The target is a DUF3168 domain-containing protein from unclassified Methylopila.

Target sequence: MSAELALQRHVVAALRSAPGVTSLVPATNIADEHGRPERFPAIRLGESASFPADLDESFHDLVSFDVVVWSASAGTGEAKTIAAAIRAALPVGIWRVPGLRHCRAKIAGQHVTRDAAKDTVRAVVAFDVVAQS

Starting nanobody, numbered sequentially along its chain: QVQLVESGGGLVQAGGSLRLSCAASGFTLSEKTPRWYRQAPGKEREWVAAIMSLSGRTYYADSVKGRFTISRDNAKNTVYLQMNSLKPEDTAVYYCNVKPGGSSDSGSYYWGQGTQVTVSA

This is the structural model for those sequences.
């Protein structure tokens, strides 16, 4: 199983089981699906990518992925609140991910975008994870 | 029909610069994570650079950090690789690619035909 798939499964499971997240977004609306959701608010995973991180004593991958909040609220407050809950459920530091030996995660950034044409707000929480498989 | 077309390759002396382009058609590049790869004669294809679809964050192989810059122009549906301080070791065919699926680990990548970069001593 690739580091990307292992991390994807871990992230979805962690968010679906975190009360701070599920009180804001039903677990059934947290998924690894592309595109605009049918129901709001929603959490989706964006595209991931992996790169070689180190060739010395052990092989590591740098896995970059985005967690996307979709909100139909008039302002950005709902999206920002959900993004904060995501960050609390996926804290910086060591992650215990089934199928991987060692994972260290950090927040690579966060931004919020408004799509005025579709009356939606997206918040993107970007993660970098150095993983040893 | 998905298509990627690389251009901008050529012959350049060491220390020189080139800018490669990868024009996408049949899909919206801003929703994908385009990547540059290169393959030198007798070597395996190696990753060079990437730009993330939503966050816009850039990543580089250690061998090119500080010399190469990936960027994109969403209005032109195009990704670029600015290559400065070129070395003979940068000689290769350069390819851009995208992964067509979402966060799925499976699926075929779309590749361009490649553009030759030759750096003379």

All structures and outcomes here are a model's predictions, plausible but unconfirmed by measurement.

## Round 1

Q: The binder's Thr33 (CDR1) packs against and hydrogen-bonds to target Glu47. Its Tyr59 (CDR2) lies on target Phe51, Leu62, Ser64 and Asp128, hydrogen-bonding to Ser64 and Asp128, while Gly101 (CDR3) has no lasting contact. What does Thr33Tyr+Tyr59Phe+Gly101Gln do?

A: The variant is a far poorer predicted binder than the starting design, which remains the incumbent, or best so far. It cannot be placed reliably on the target, and no single replacement can be blamed from this round.

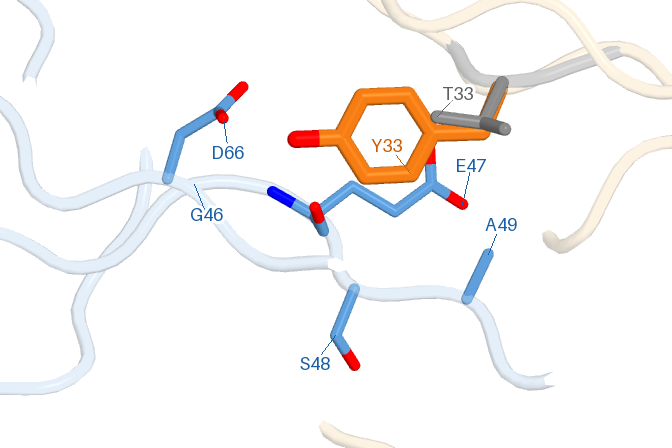
Thr33Tyr, laid onto the earlier pose near target Glu47, Ser48 and Ala49, with the old side chain gray, the new orange and target residues blue. Each close-up shows one of several predicted models, with close polar atoms joined by dashes; only those that persist from model to model count as bonds in the text.

## Round 2

Q: Binder Met52, in CDR2, rests on target Ser48, Ala49 and Ser64. How does Met52Tyr fare?

A: It is a much poorer predicted binder, with no dependable pose. A rigid ring may not fit where flexible methionine does.

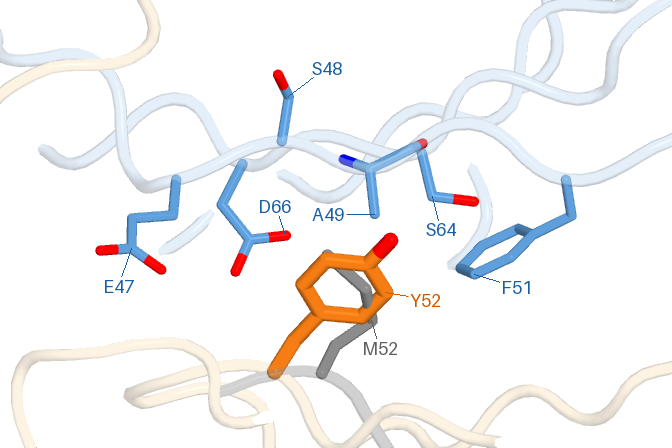
Met52Tyr beside target Ser48, Ala49 and Ser64.

## Round 3

Q: What about Gly101Ser alone, at a binder position without steady contact?

A: Predicted binding is about the same, so the incumbent stays. Serine finds no partner either, and the loss of Thr33's packing against target Glu47 has no evident cost.

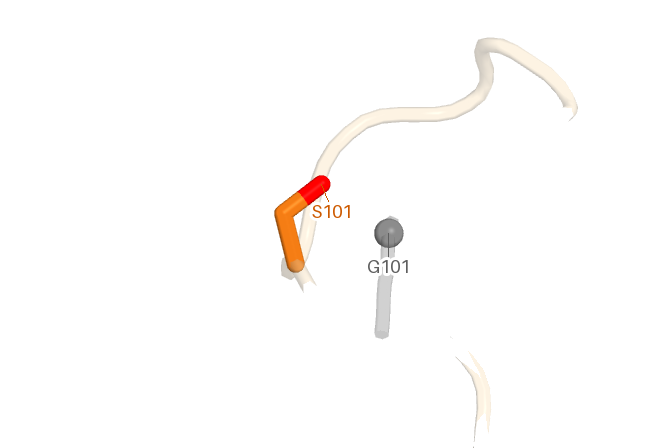
Gly101Ser, with no target residue close enough to draw.

## Round 4

Q: Binder Tyr59 spans target Phe51, Leu62, Ser64 and Asp128. What follows from Tyr59Thr?

A: The result is a far poorer predicted binder whose placement is uncertain. Threonine keeps a hydroxyl but probably cannot replace the ring's reach and broad surface across these strands.

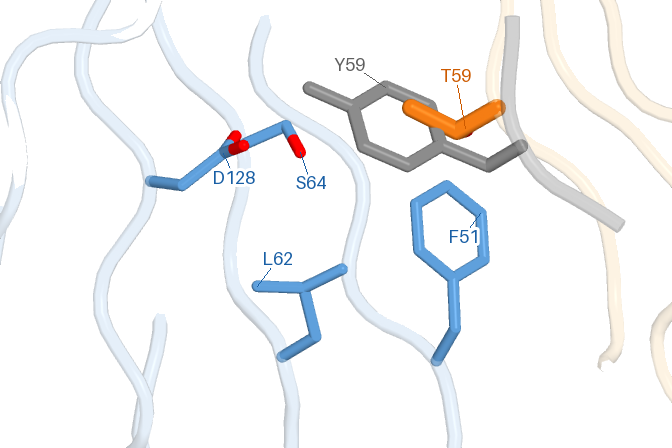
Tyr59Thr with target Phe51, Leu62, Ser64 and Asp128.

## Round 5

Q: Binder Ser103, in CDR3, has no regular partner. Does Ser103Asp matter?

A: The variant is a comparable predicted binder and is not kept. Aspartate also stays unengaged, which probably explains the indifference.

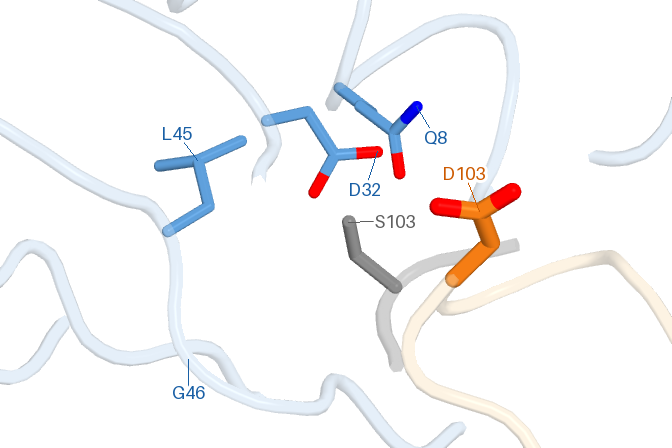
Ser103Asp near target Gln8 and Asp32.

## Round 6

Q: How does Met52Ile compare, where the binder's methionine meets target Ser48, Ala49 and Ser64?

A: It is a poorer predicted binder, again without a trustworthy pose. Isoleucine is hydrophobic but branched, so together with tyrosine it suggests that this spot prefers a slender, flexible chain.

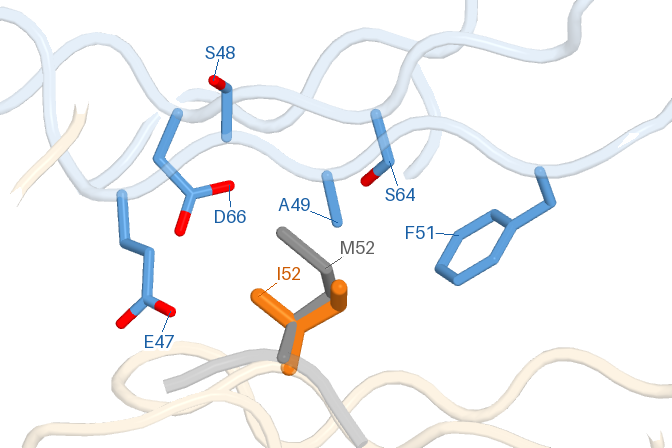
Met52Ile beside target Ser48, Ala49 and Ser64.

## Round 7

Q: Binder Lys99, in CDR3, only grazes target Glu4 and Glu47. What does Lys99Asn change?

A: Predicted binding hardly moves, and the incumbent stands. Asparagine brushes only Glu47, and binder Thr33 stops packing there. The lysine's charge seems to contribute little in this design.

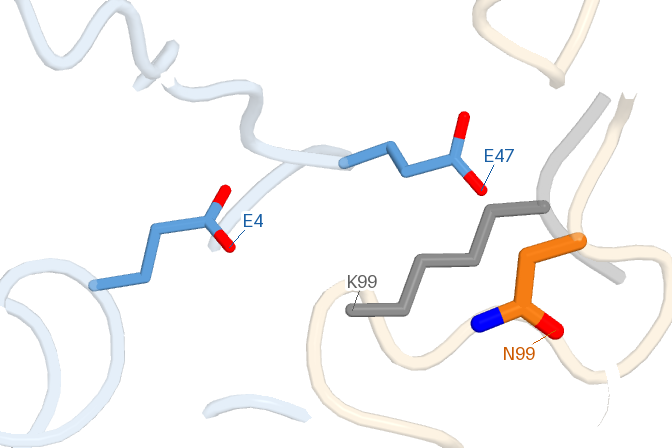
Lys99Asn near target Glu4 and Glu47.

## Round 8

Q: Binder Thr33 sits against target Glu47, with hydrogen bonds to it. What does Thr33Tyr do by itself?

A: This is a far poorer predicted binder, lacking a reliable pose. The ring is probably too bulky beside the target's loop, and could alone account for round 1.

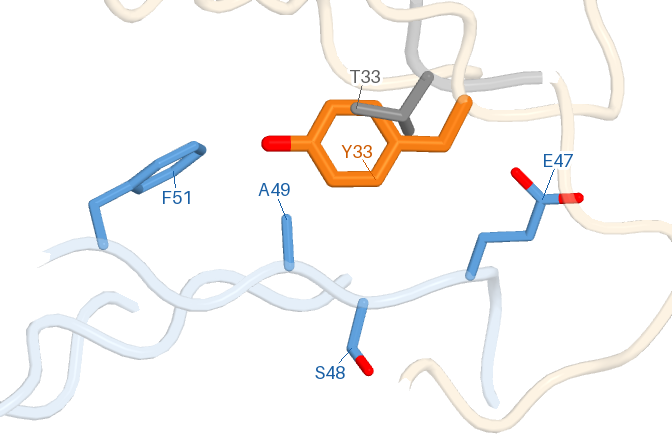
Thr33Tyr by target Glu47, Ser48, Ala49 and Phe51.

## Round 9

Q: Binder Gly102, in CDR3, lightly brushes target His34. What comes of Gly102Asn?

A: It is an equivalent predicted binder and is set aside. Asn102 makes a backbone hydrogen bond to His34, a reminder that an added bond need not bring an overall gain.

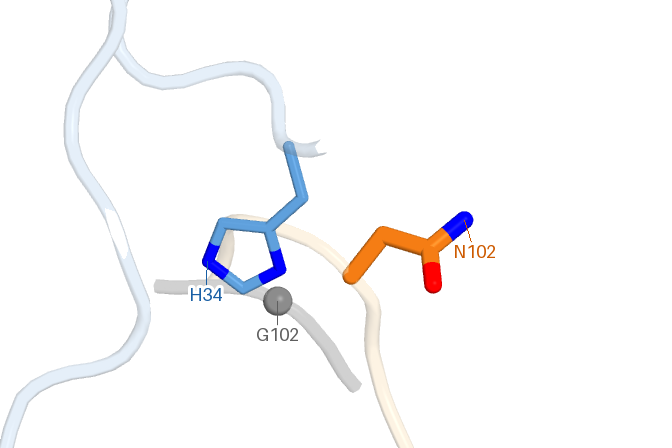
Gly102Asn next to target His34.

## Round 10

Q: Binder Leu54, in CDR2, packs against target Val68 and Val124, and its backbone hydrogen-bonds to target His111. What is the effect of Leu54Tyr?

A: The variant is a better predicted binder and becomes the incumbent. Tyr54 keeps the valines, adds packing against target Gly46 and Asp66, and moves its backbone bond to Asp66. The ring likely covers this partly hydrophobic patch more fully. Binder Thr33's hydroxyl also switches to the backbone of target Glu47.

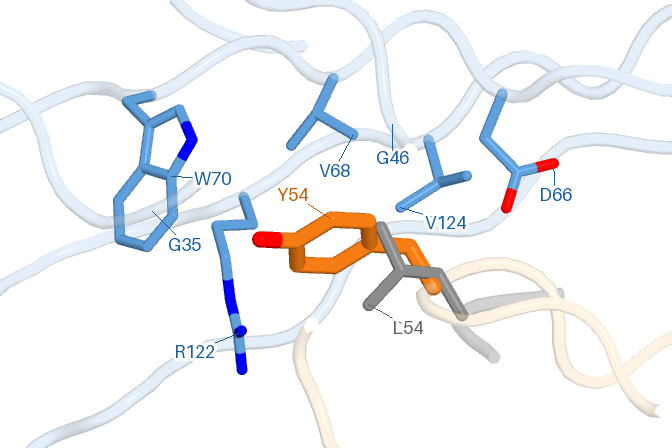
Leu54Tyr among target Gly46, Asp66, Val68, Trp70 and Val124.

## Round 11

Q: In the incumbent, Lys32 (CDR1) skims target Glu47, Tyr54 covers the valine patch, and Ser103 now hydrogen-bonds to target Gln8 and Asp32. How does Lys32Asp+Tyr54Asp+Ser103Asp perform?

A: A poorer predicted binder results. The new aspartates lie near target Glu47, Asp66 and Glu4, respectively. Binder Asp54 still meets the valines and gains a salt bridge to target Arg122, but repulsion plausibly outweighs that. Each replacement's share is unknown.

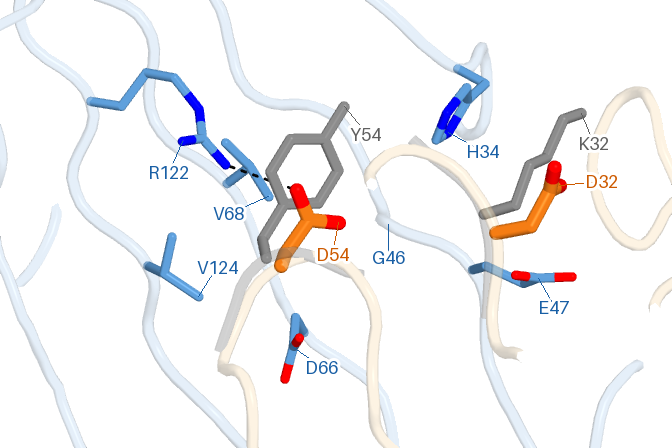
Tyr54Asp and Lys32Asp with target Glu47, Asp66 and Arg122.

## Round 12

Q: Binder Arg35 (CDR1) grazes target Glu47, Ser48 and Ala49. In CDR2, Ala50 rests on target Phe51, and Ser53 skims target Gly46, Glu47 and Asp66. What about Arg35Ile+Ala50Ile+Ser53His?

A: The combination is a far poorer predicted binder. Ile35 loses touch with the target, Ile50 still meets Phe51, and His53 just brushes Glu47. These modest changes do not explain so large a drop.

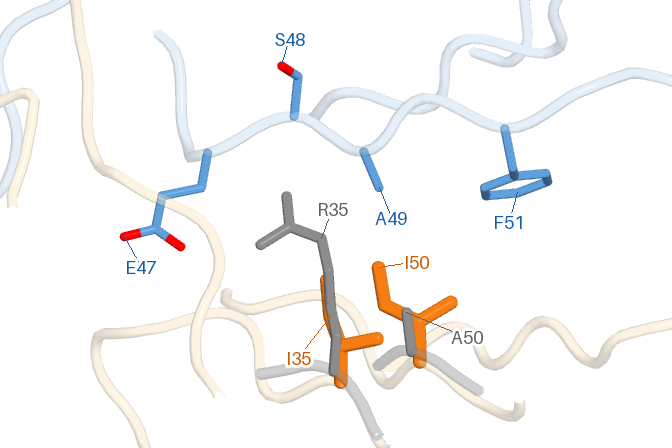
Ala50Ile and Arg35Ile near target Glu47, Ser48, Ala49 and Phe51.

## Round 13

Q: Binder Thr33 holds target Glu47, Arg35 lightly touches the same stretch, and Ser55 (CDR2) hydrogen-bonds to target Asp66 through backbone and side chain. Where does Thr33Gly+Arg35Gln+Ser55Thr lead?

A: It is a much poorer predicted binder, and no pose is dependable. Lost packing at position 33 or crowding at 55 might contribute, but the effects cannot be separated.

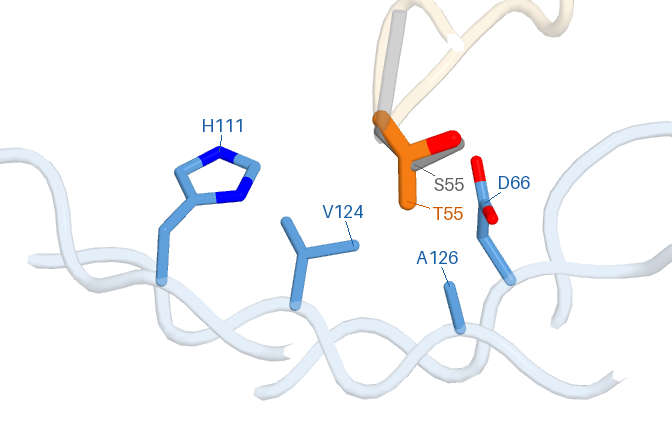
Ser55Thr, laid onto the earlier pose, with target Asp66, His111, Val124 and Ala126.

## Round 14

Q: Binder Glu31, in CDR1, makes glancing contact with target His34, Gly35 and Arg36. Does Glu31Asp make a difference?

A: Predicted binding is essentially unchanged, and the incumbent stays. The shorter acid still skims His34 and Gly35, so reaching Arg36 appears unimportant.

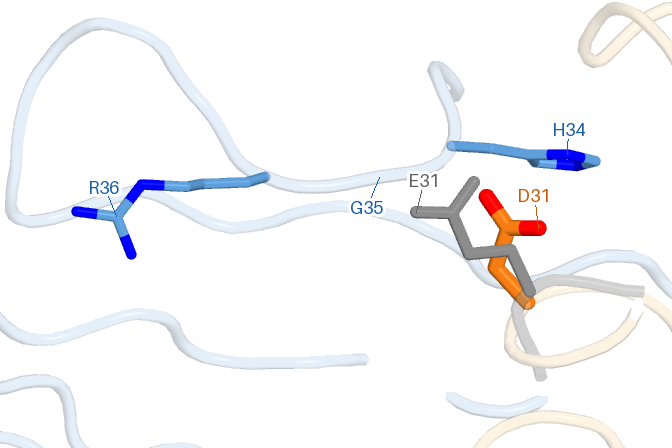
Glu31Asp near target His34, Gly35 and Arg36.

## Round 15

Q: Binder Ser55 hydrogen-bonds to target Asp66. What happens with Ser55Asn?

A: This gives a far poorer predicted binder that cannot be placed with confidence. Asparagine can also donate hydrogen bonds, so serine's small size and geometry probably matter.

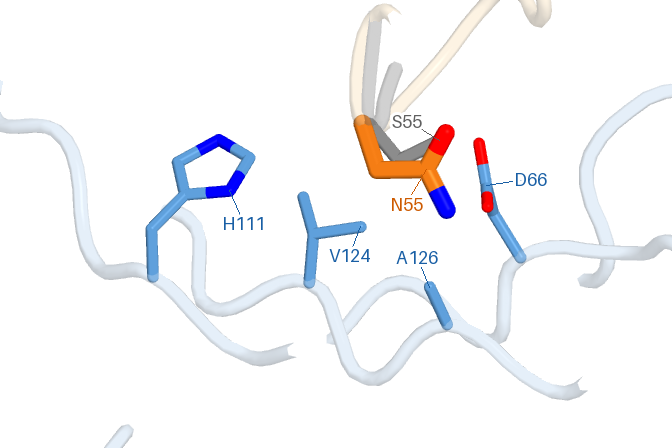
Ser55Asn, laid onto the earlier pose, with target Asp66, His111, Val124 and Ala126.

## Round 16

Q: Binder Glu31 only skirts the target's His34 loop. How does Glu31Thr, which removes its charge, turn out?

A: It is a similar predicted binder and is not adopted. Threonine grazes target His34, Gly35 and Glu47, suggesting that this position does not need an acid.

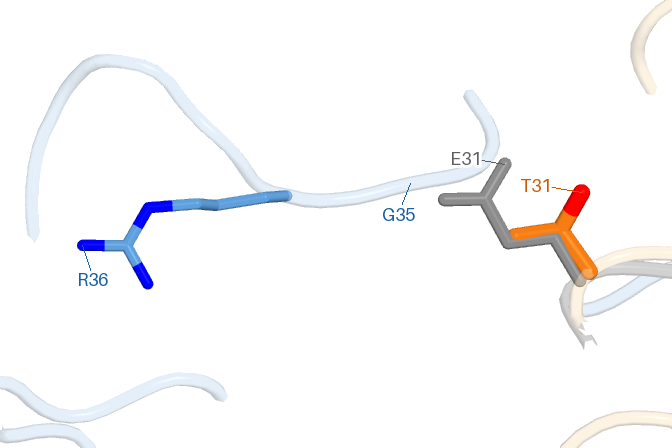
Glu31Thr near target Gly35 and Arg36.

## Round 17

Q: Binder Thr33 packs against target Glu47 and hydrogen-bonds to it through both backbone and hydroxyl. What does Thr33Val do?

A: It is a better predicted binder and takes over as incumbent. Val33 retains the packing and the backbone bond. Unlike tyrosine, valine matches threonine's shape, and a methyl may suit this close fit better than a hydroxyl that must shed water.

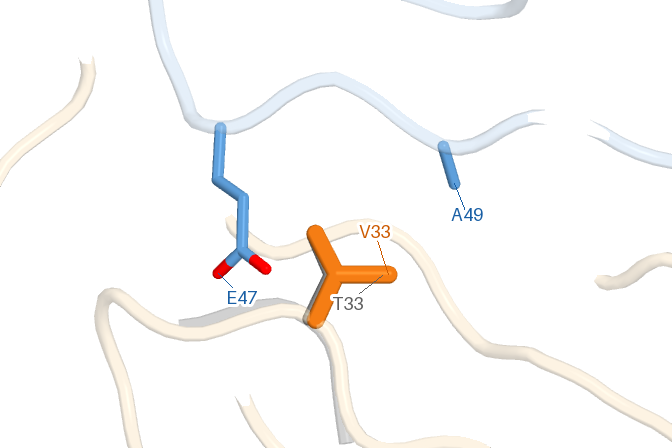
Thr33Val beside target Glu47 and Ala49.

## Round 18

Q: Binder Ser53 brushes target Glu47 and Asp66, Tyr59 lies on target Phe51, Leu62, Ser64 and Asp128, and Ser104 (CDR3) skims target Gln8 and Asp32. How does Ser53Tyr+Tyr59Phe+Ser104Ala fare?

A: Together they make a better predicted binder, the new incumbent. Tyr53 has no steady contact, and Phe59 keeps only its packing against Phe51 and Ser64. Ala104 settles against the target's helix at Glu4 and Leu5, with a backbone hydrogen bond to Gln8.

Binder Asp105 also reaches Leu5. Binder Tyr54 gains target Trp70 but loses hydrogen bonds to target Gly35 and Asp66, and Met52 leaves target Ala49. Added packing may outweigh these losses, though no replacement can be credited individually.

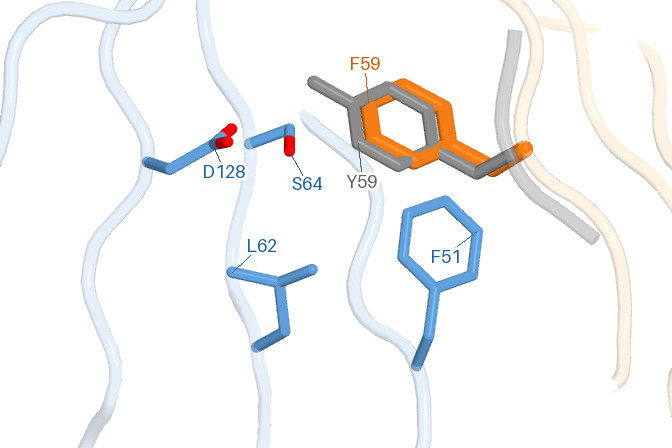
Tyr59Phe with target Phe51, Leu62, Ser64 and Asp128.

## What the target asks of a binder

The best design carries Thr33Val+Ser53Tyr+Leu54Tyr+Tyr59Phe+Ser104Ala and is a far better predicted binder than the start, with a confidently modelled interface.

Final sequence: QVQLVESGGGLVQAGGSLRLSCAASGFTLSEKVPRWYRQAPGKEREWVAAIMYYSGRTFYADSVKGRFTISRDNAKNTVYLQMNSLKPEDTAVYYCNVKPGGSADSGSYYWGQGTQVTVSA

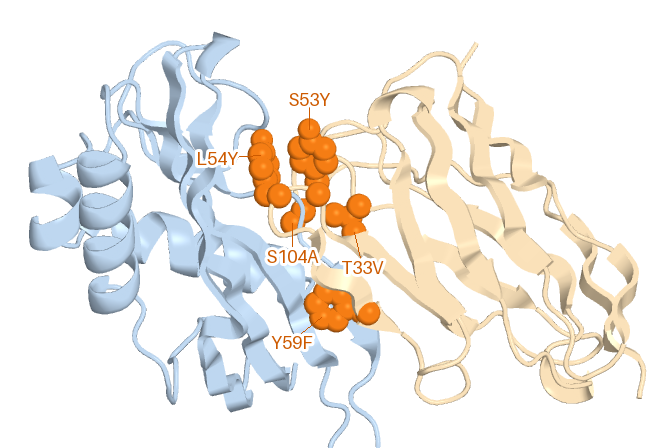
The final complex, target pale blue and binder pale orange, with side chains that differ from the start as orange spheres.

The predictions favor a binder whose CDR2 lies across the target's strands. They favor tyrosine at 54 over target Val68, Trp70 and Val124, small Ser55 bonded to target Asp66, flexible Met52 against target Ser48 and Ser64, and an aromatic ring at 59 on target Phe51, apparently with or without its hydroxyl. In CDR1, they favor compact valine at 33 against target Glu47.

The final model also has binder Trp47 and Ala50 on target Phe51, Ala104 against the helix, and salt bridges from binder Arg35, Arg57 and Lys99 to target Glu47, Asp128 and Glu4, respectively. The value of these contacts is not established individually. Binder positions 31 and 101 appear tolerant.

The predictions argue against a bulky ring at binder position 33, a ring or branch at 52, asparagine at 55, a short side chain at 59 and, less certainly, clusters of new acids facing target Glu4, Glu47 and Asp66.